# A helical minibinder against a putative Arcobacter aldolase

The target is a putative 4-hydroxy-4-methyl-2-oxoglutarate aldolase from Arcobacter, possibly one domain of it.

Target sequence: MDYKKFSEISPCDYAGTLKRENFMDAGIKELWSNIPRISGPAFTVNMVAGENLALHRAIYEAPVGSIIVAQSNTMDYAVIGGNVATIAYNRGIVGFVIDGVVRDIAEIREKRIPMFGRGILAMPGTKKQAVPVNTPIIAGGINVNPGDIIVADEEGIAVIPKEKAEEIYQECKEKVKKESALSFEEWASRHKKNIDSFYE

Starting binder, 86 residues: GYSENQLHLIKFFENMAKENGLLPVDFSKLTPEEFDEFFRLFLKAVFEPSKFEEAYQEAKEKLPQLDPEAILQFFEFFQELVFNSS

The two are predicted to dock like this:
């Protein structure tokens, strides 16, 4: 499957086909401005709260083209910093979606490493307990399974079930094509008629 | 042959070893299956410190075509890198 094609369509346009449970909550957002839209299969990490070991292992295990999605289980300790993000990015990891906080944002921004999350905090986690990686998680208030397609940009984080990914892509592509074929005036006329029908 | 992911890992590993002056691990001597075994042992050595010696000894036994000193430096370098990272 060509995972890059999913970024041809914005999270806003996927919302026309997907459900609320396919979108992370508004607390998960770009952590530096103007991150280009990314897409790729999720490599998922359910962290031990206060630790960063599992994510550090994930950067080596995740296939090229993956987006690492982490459930940090705390807001008090950063799970990734500049060095780890750099290693992963240089190795072919497309970007990160962190349900939690990160550190070294100045370096991450300067290197233009795609990083989405809840915020920035200087305090790093520790390394104590090895746990399995690439298991089902909860991130941004929704289920994220290994291999689900992530599409992320400034509009938010869409999670496309891997089993339906091609179907959803084709459906969204057709809807965007139909909408772009309308002039703005045609769209506005249809919109007004629709709105007026609610107030009849 | 090697998968795309294996090739990227090998290239990354070779560059890291070169940039940091490590003895080269000659991945060209490994089949794809032997590379997966090396990688499994690498993860064990690097991310499970109490099992470092076990992983190193197993690598020497299972991958005798590799220079054991190169393996040791490689495992030690990456373990230090991981545990000194934030």
């Amino acid at each position: 499957m060509d995972y890059k094609k999913f970024s041809e369509i914005s999270p806003c346009d996927y919302a026309g086909t997907l459900k609320r449970e396919n979108f992370m909550d508004a607390g998960i957002k770009e952590l530096w401005s103007n991150i280009p839209r990314i897409s790729g299969p999720a490599f998922t990490v359910n962290m031990v709260a206060g630790e960063n070991l599992a994510l550090h292992r994930a950067i080596y295990e995740a296939p090229v083209g993956s987006i690492i999605v982490a459930q940090s289980n705390t807001m008090d300790y950063a799970v990734i910093g500049g060095n780890v993000a750099t290693i992963a990015y240089n190795r072919g990891i497309v970007g990160f979606v962190i349900d939690g906080v990160v550190r070294d944002i100045a370096e991450i921004r300067e290197k233009r490493i795609p990083m989405f999350g809840r915020g920035i905090l200087a305090m790093p986690g520790t390394k104590k307990q090895a746990v399995p990686v690439n298991t089902p998680i909860i991130a941004g208030g929704i289920n994220v399974n290994p291999g689900d397609i992530i599409v992320a940009d400034e509009e938010g984080i869409a999670v496309i079930p891997k089993e339906k990914a091609e179907e959803i892509y084709q459906e969204c592509k057709e809807k965007v094509k139909k909408e772009s074929a309308l002039s703005f005036e045609e769209w506005a006329s249809r919109h007004k008629k629709n709105i007026d029908s609610f107030y009849e | 042959g090697y998968s795309e992911n294996q090739l990227h890992l090998i290239k990354f590993f070779e560059n890291m070893a070169k940039e940091n002056g490590l003895l080269p691990v000659d991945f060209s001597k490994l089949t794809p299956e032997e590379f997966d075994e090396f990688f499994r042992l690498f993860l064990k050595a690097v991310f499970e410190p109490s099992k470092f010696e076990e992983a190193y000894q197993e690598a020497k036994e299972k991958l005798p075509q590799l220079d054991p000193e190169a393996i040791l430096q490689f495992f030690e370098f990456f373990q230090e890198l991981v545990f000194n990272s934030s």

The binder sits across the target helix bearing Leu53, His56, Arg57, Tyr60 and Glu61, meeting it with Phe39, Leu43 and Phe47 from its second helix and with Phe12 and Phe78. On one side, its first helix lies against the target's Pro63, Val64 and Arg91. On the other, its C-terminal end reaches the loop residues Arg103, Pro124 and Lys127.

All structures and binding changes here are computed, and none has been observed in an experiment. Each mutant is made from the running best and compared with it.

## The aromatic contacts around the target helix

When it comes to F47L, F83Y and S86T, predicted binding gets worse. In the starting binder, Phe47 lies against the target's Leu53, His56, Arg57 and Tyr60, Phe83 against Lys127, and Ser86 hydrogen-bonds to Arg103. Leucine may cover the helix less well than a ring, but the mutant has no reliable pose and the swaps cannot be separated.

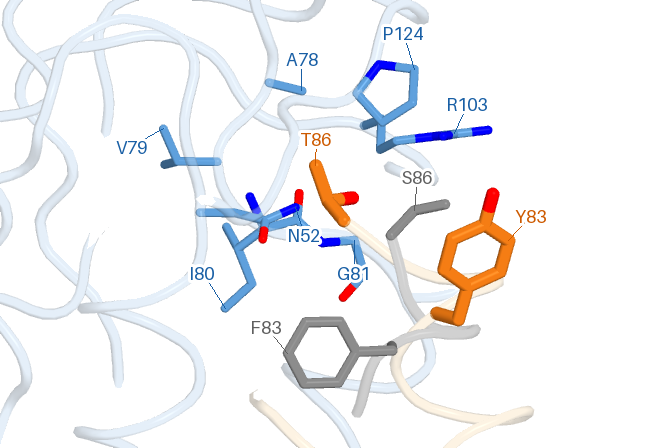
S86T and F83Y near the target's Asn52, Arg103 and Pro124, with old side chains gray, new ones orange and target residues blue. Dashes in these pictures mark polar contacts in a single prediction; the description keeps to bonds found in a majority of the models.

The F78T variant is predicted to be a weaker binder than the running best. Phe78, on the binder's fourth helix, rests against the target's Tyr60. Threonine is small, polar and a poor helix former, so it could disturb either that contact or the binder's own packing. Its placement is too uncertain to say which.

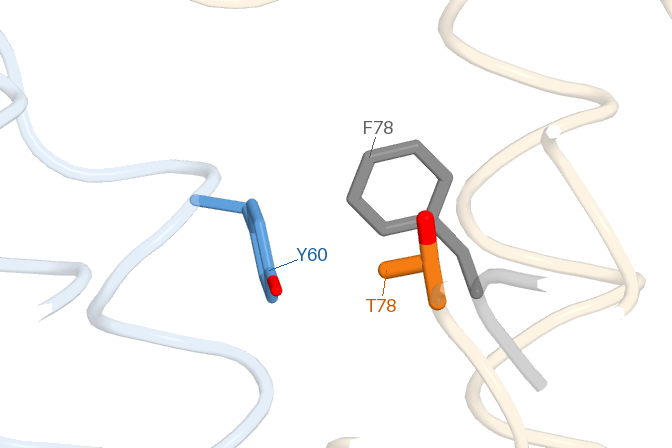
F78T beside the target's Tyr60.

Introducing L9M, F47I and F78T is expected to lower binding. Besides replacing the rings at 47 and 78, this alters Leu9, which leans on the target's Arg91. No dependable pose emerges, and since F78T is unfavorable alone, we learn little about its companions. The starting design remains the running best.

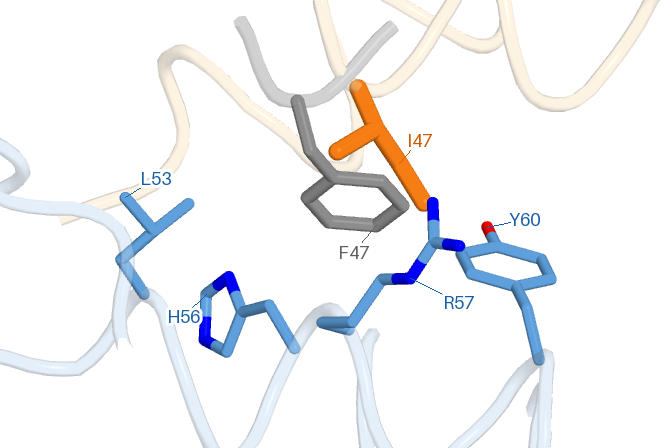
F47I among the target's Leu53, His56, Arg57 and Tyr60.

## The first helix and Arg91

The binder is altered by H8N, and its modelled grip tightens greatly. His8 simply rests on the target's Val64. Asn8 keeps that contact and hydrogen-bonds to both the backbone and the side chain of the target's Arg91. A compact amide can donate and accept at once, which probably suits this polar spot. H8N is carried forward.

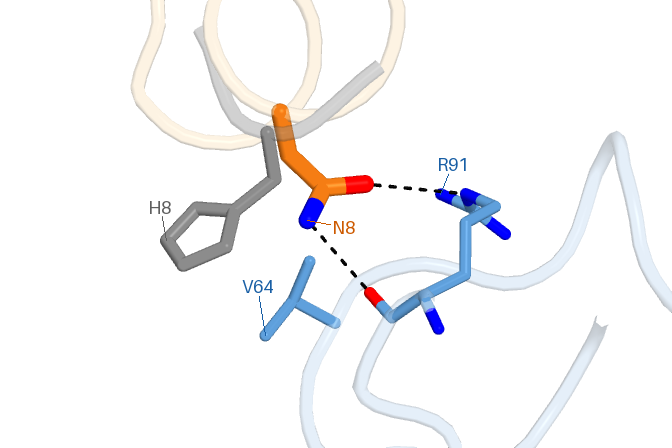
H8N with the target's Val64 and Arg91.

## Tyr60 and the binder's tail

With F42W and S85T in place, the binder is predicted to outbind the running best. Phe42 by now touches the target's Tyr60, and tryptophan does so with a broader ring. Thr85 keeps serine's backbone hydrogen bond to Lys127 and, with its extra methyl, also meets His56. Elsewhere, the binder's Glu48 gains a salt bridge to Arg57, while Phe78 leaves Tyr60 and Ser86 no longer rests on Arg103. Either swap could supply the gain, and both are kept.

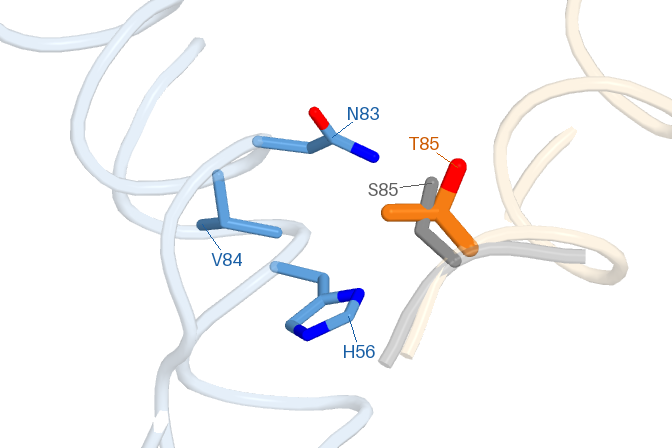
S85T near the target's His56, Asn83 and Val84.

For E76K with S86D, computed binding stays about the same. Binder position 76, on the fourth helix, has no lasting contact with either charge. Asp86 stays on the target's Pro124, as serine does, and adds a salt bridge to Arg103. The pairing is chemically sensible but brings no net gain, so neither swap is adopted.

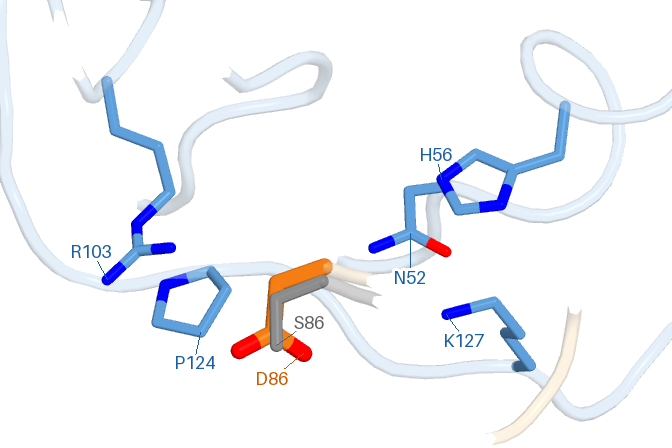
S86D with the target's Arg103, Pro124 and Lys127.

Now, when it comes to N5F, F47T and S86Q, predicted binding gets much worse. The binder's Asn5 sits on the target's Pro63 and hydrogen-bonds to the backbone of Val64, which a phenylalanine side chain cannot do. Threonine at 47 removes the ring from the target helix, and glutamine lengthens the residue by Pro124. With no convincing pose, I cannot apportion the loss.

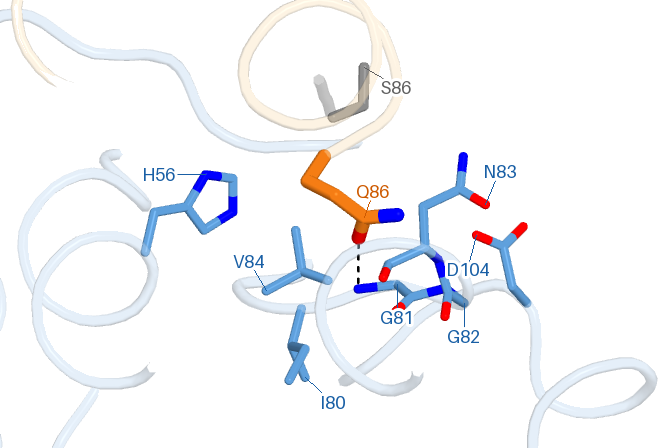
S86Q near the target's His56, Ile80, Asn83 and Asp104.

The S86D variant, with no other swap, is predicted to bind about as well as the running best. Asp86 again pairs with the target's Arg103 and touches Pro124, but the bridge from the binder's Glu48 to Arg57 disappears. One may offset the other, or an exposed ion pair may simply be worth little in water. Ser86 stays.

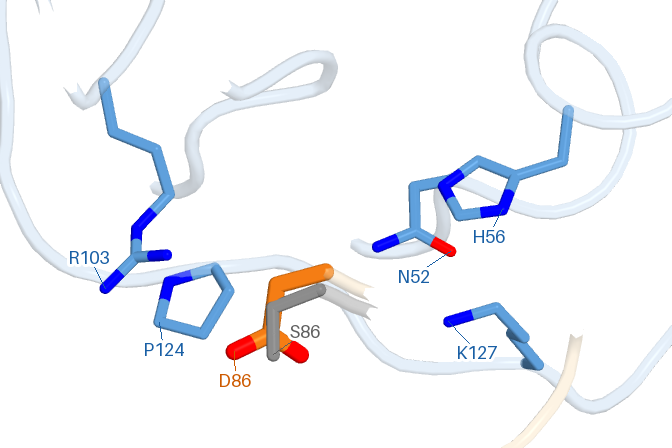
S86D alongside the target's Asn52, Arg103 and Pro124.

Introducing W42Y, E48I and S86A is expected to lower binding sharply. The swaps shrink the ring facing the target's Tyr60, remove the charge that pairs with Arg57 and trim the side chain at Pro124. Each might cost something, but the complex is too poorly defined to show what replaces those contacts.

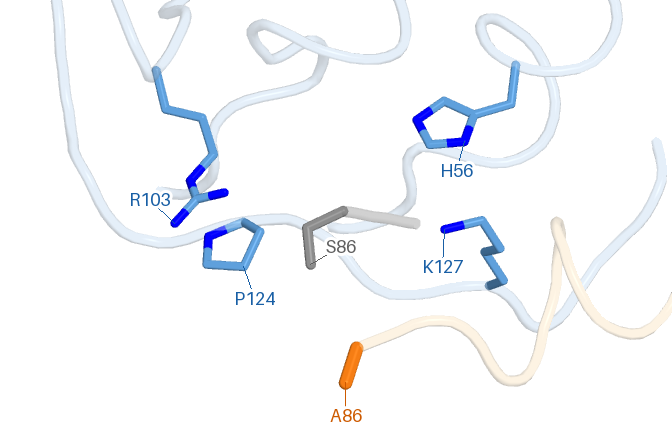
S86A near the target's His56, Arg103, Pro124 and Lys127, with the variant laid onto the earlier design's pose.

## The flanking loops at Pro63 and Lys127

The binder is altered by N5L, and its predicted grip loosens greatly. Asn5 both lies on the target's Pro63 and bonds to the Val64 backbone, whereas Leu5 only grazes Glu61, Ala62, Pro63 and Arg91. Leucine is close to asparagine in size and shape, so I read this as a need for the amide's hydrogen bond.

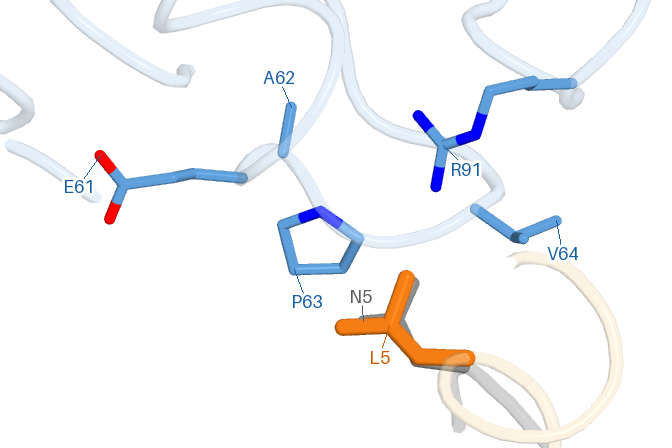
N5L beside the target's Glu61, Ala62, Pro63, Val64 and Arg91.

With V82F and T85K in place, the modelled binder falls far short of the running best. Its Val82 and Thr85 both make backbone hydrogen bonds to the target's Lys127, and Thr85 also rests on His56. Larger side chains might crowd that arrangement, and lysine brings positive charge toward a basic patch. These are guesses, since the mutant has no trustworthy pose.

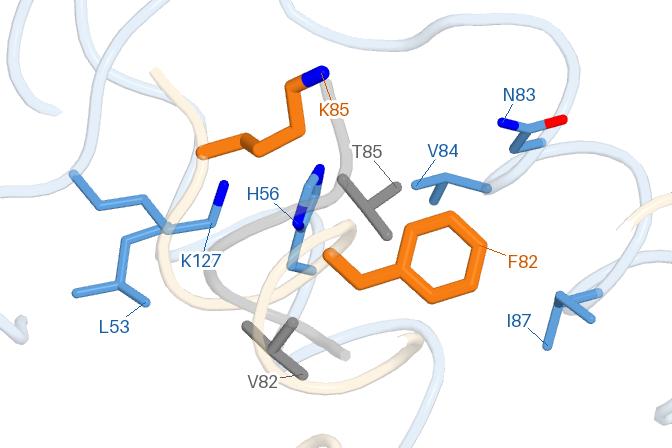
V82F and T85K near the target's Leu53, His56, Ile87 and Lys127.

For N5V, computed binding deteriorates severely. No clear pose is found, but valine, like leucine, has no side-chain group that could bond to the target's Val64 backbone. A smaller hydrophobic residue thus offers no rescue, which again points to the polar contact.

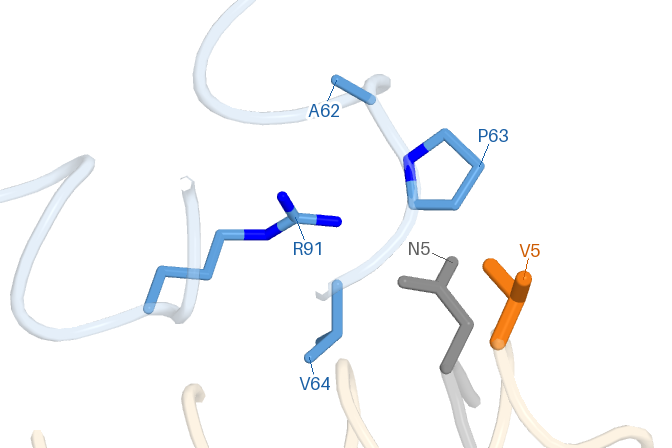
N5V with the target's Ala62, Pro63, Val64 and Arg91.

## The second helix and the contacts on either side

When it comes to W42Y alone, predicted binding gets much worse. Trp42 lies against the target's Tyr60, while Tyr42 hardly reaches it. Being aromatic is evidently not enough: the indole's breadth may matter, or tyrosine's hydroxyl may sit badly here. This swap could by itself explain the loss seen when it came with E48I and S86A.

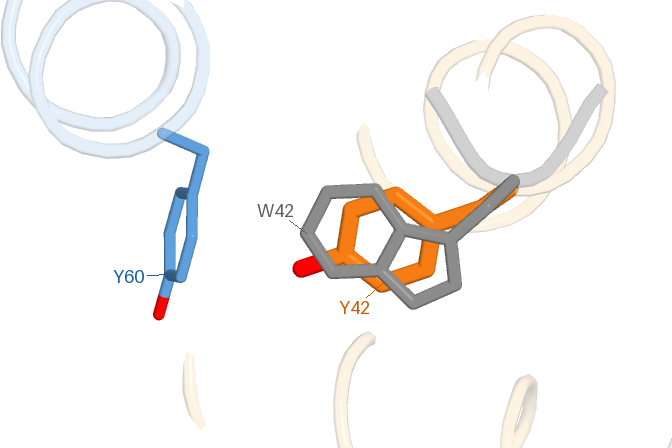
W42Y facing the target's Tyr60.

The variant with N5Q, F39I and L81F is predicted to bind more weakly than the running best. Gln5 preserves the contact with the target's Pro63 and the bond to Val64, as an amide can. Phe81 reaches Ile87, where Leu81 has no steady partner. Ile39, however, gives up phenylalanine's hold on Tyr60 and Glu61. That is the likeliest cost, although it is not isolated.

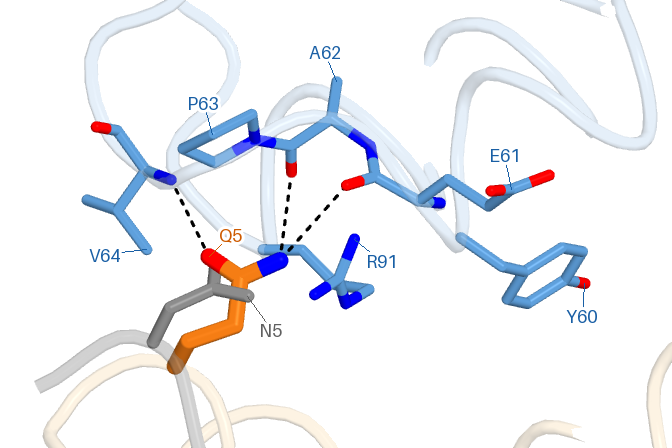
N5Q near the target's Glu61, Pro63, Val64 and Arg91.

Introducing F47P is expected to lower binding drastically, and it leaves no reliable pose. Proline removes the ring that spans the target's Leu53, His56, Arg57 and Tyr60. It also lacks the backbone NH that a helix needs, so the loss may reflect distortion of the binder's second helix as well as missing contact.

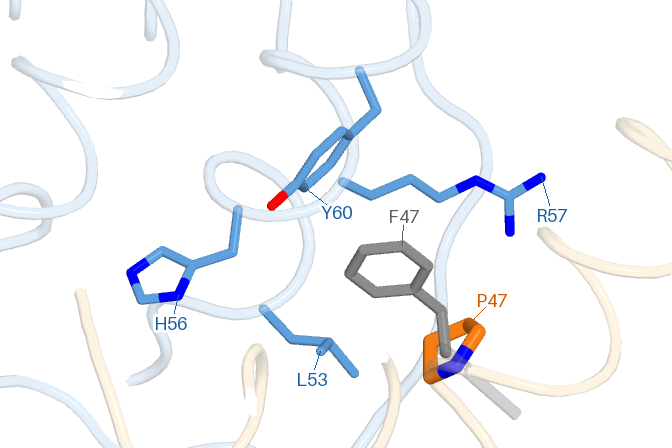
F47P by the target's Leu53, His56, Arg57 and Tyr60, with the variant laid onto the earlier design's pose.

The binder is altered by N5I, W42M and S86T, and its computed grip is greatly loosened. Isoleucine cannot supply the side-chain bond to the target's Val64, and methionine replaces the flat indole at Tyr60 with a flexible chain. Both echo earlier single swaps. The pose is unresolved, and the effect of threonine near Pro124 cannot be read.

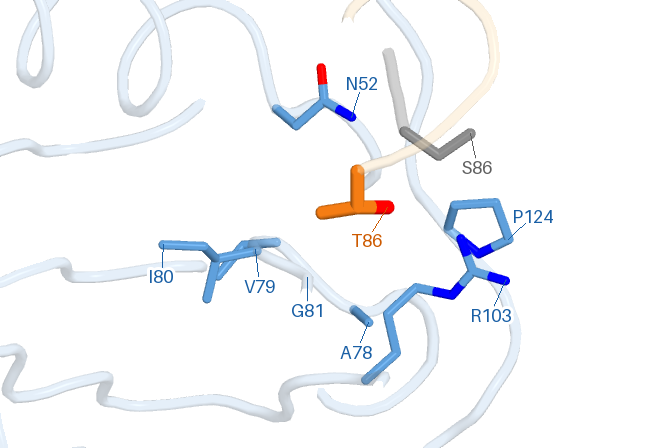
S86T near the target's Asn52, Ile80, Arg103 and Pro124.

With F39M, V82I and S86D in place, the binder is predicted to underperform the running best by a wide margin. Met39 has no stable contact where Phe39 covers the target's Tyr60 and Glu61. Ile82 meets Ile87 instead of holding Lys127, and Asp86 only brushes Pro124, with no bridge to Arg103. The tail seems to have shifted. As S86D alone is neutral, suspicion falls on the other swaps.

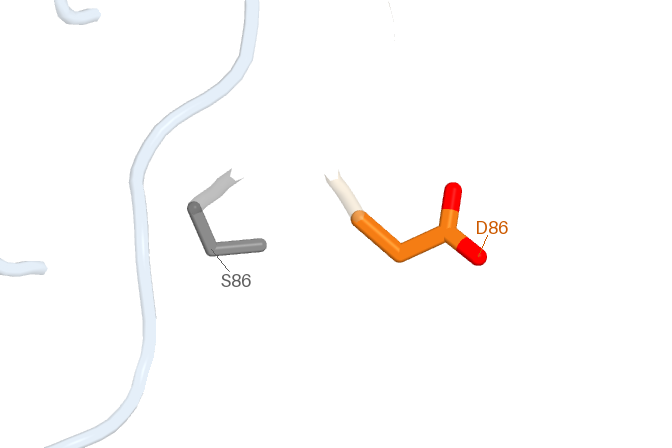
S86D with the old binder laid onto the new pose, where no target residue is close enough to be drawn.

For F12L, E58K and S86D, predicted binding improves. Phe12, on the binder's first helix, touches the target's Tyr60, Ile87 and Arg91. Leu12 keeps only Tyr60, and the binder's Leu9 also leaves Arg91. Position 58, on the third helix, has no steady contact before or after, and Asp86 forms its bridge to Arg103. That bridge gave no net gain earlier, so the contacts do not readily explain this result. All three swaps are retained.

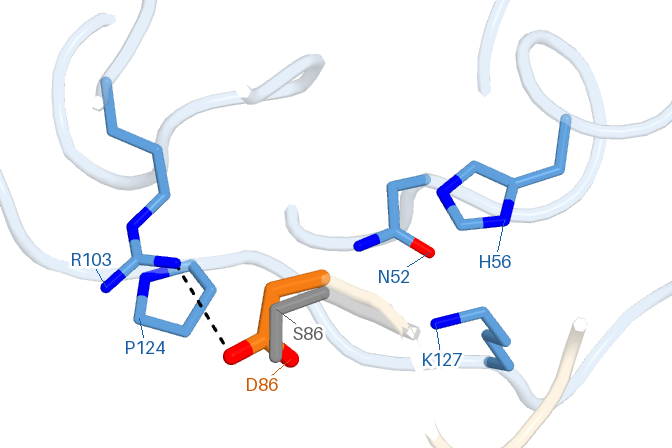
S86D near the target's Asn52, His56, Arg103, Pro124 and Lys127.

## What the target asks of a binder

This last mutant is the best overall, carrying H8N, F12L, F42W, E58K, S85T and S86D. It is predicted to bind far better than the start, and its interface is modelled with confidence.

Final sequence: GYSENQLNLIKLFENMAKENGLLPVDFSKLTPEEFDEFFRLWLKAVFEPSKFEEAYQKAKEKLPQLDPEAILQFFEFFQELVFNTD

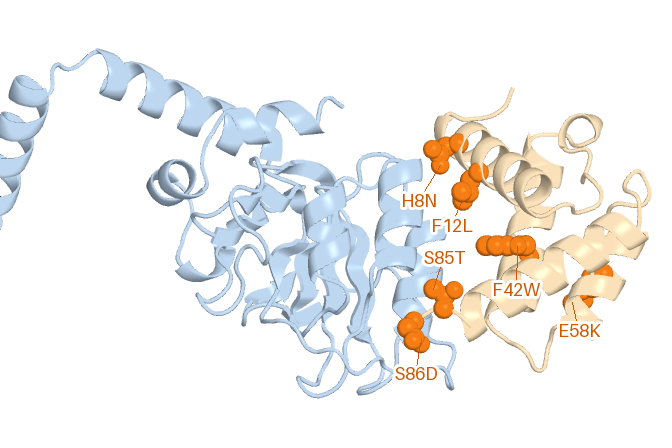
The whole final complex, with the target pale blue, the binder pale orange and side chains that differ from the start as orange spheres.

The predictions favor a hydrophobic cover over the target helix around Tyr60, supplied by the binder's Phe39, Trp42, Leu43 and Phe47, with leucine sufficient at 12. Tryptophan is strongly preferred to tyrosine at 42. Every mutant replacing Phe39 or Phe47 fares worse, although only proline at 47 is tested alone.

Beside that cover, they favor amides on the first helix: Asn5 for the target's Val64 backbone and Asn8 for Arg91, the latter being the clearest single gain. Glutamine can make the same contacts at 5, but has no demonstrated benefit.

At the tail, they favor keeping the binder's Val82 and Thr85, whose backbones hold the target's Lys127, with Phe83 packed alongside. Aspartate at 86 complements Arg103 but is neutral alone. The swaps to avoid, on these predictions, are hydrophobic residues at 5, tyrosine at 42, proline at 47, threonine at 78 and, more tentatively, added bulk at 82 and 85.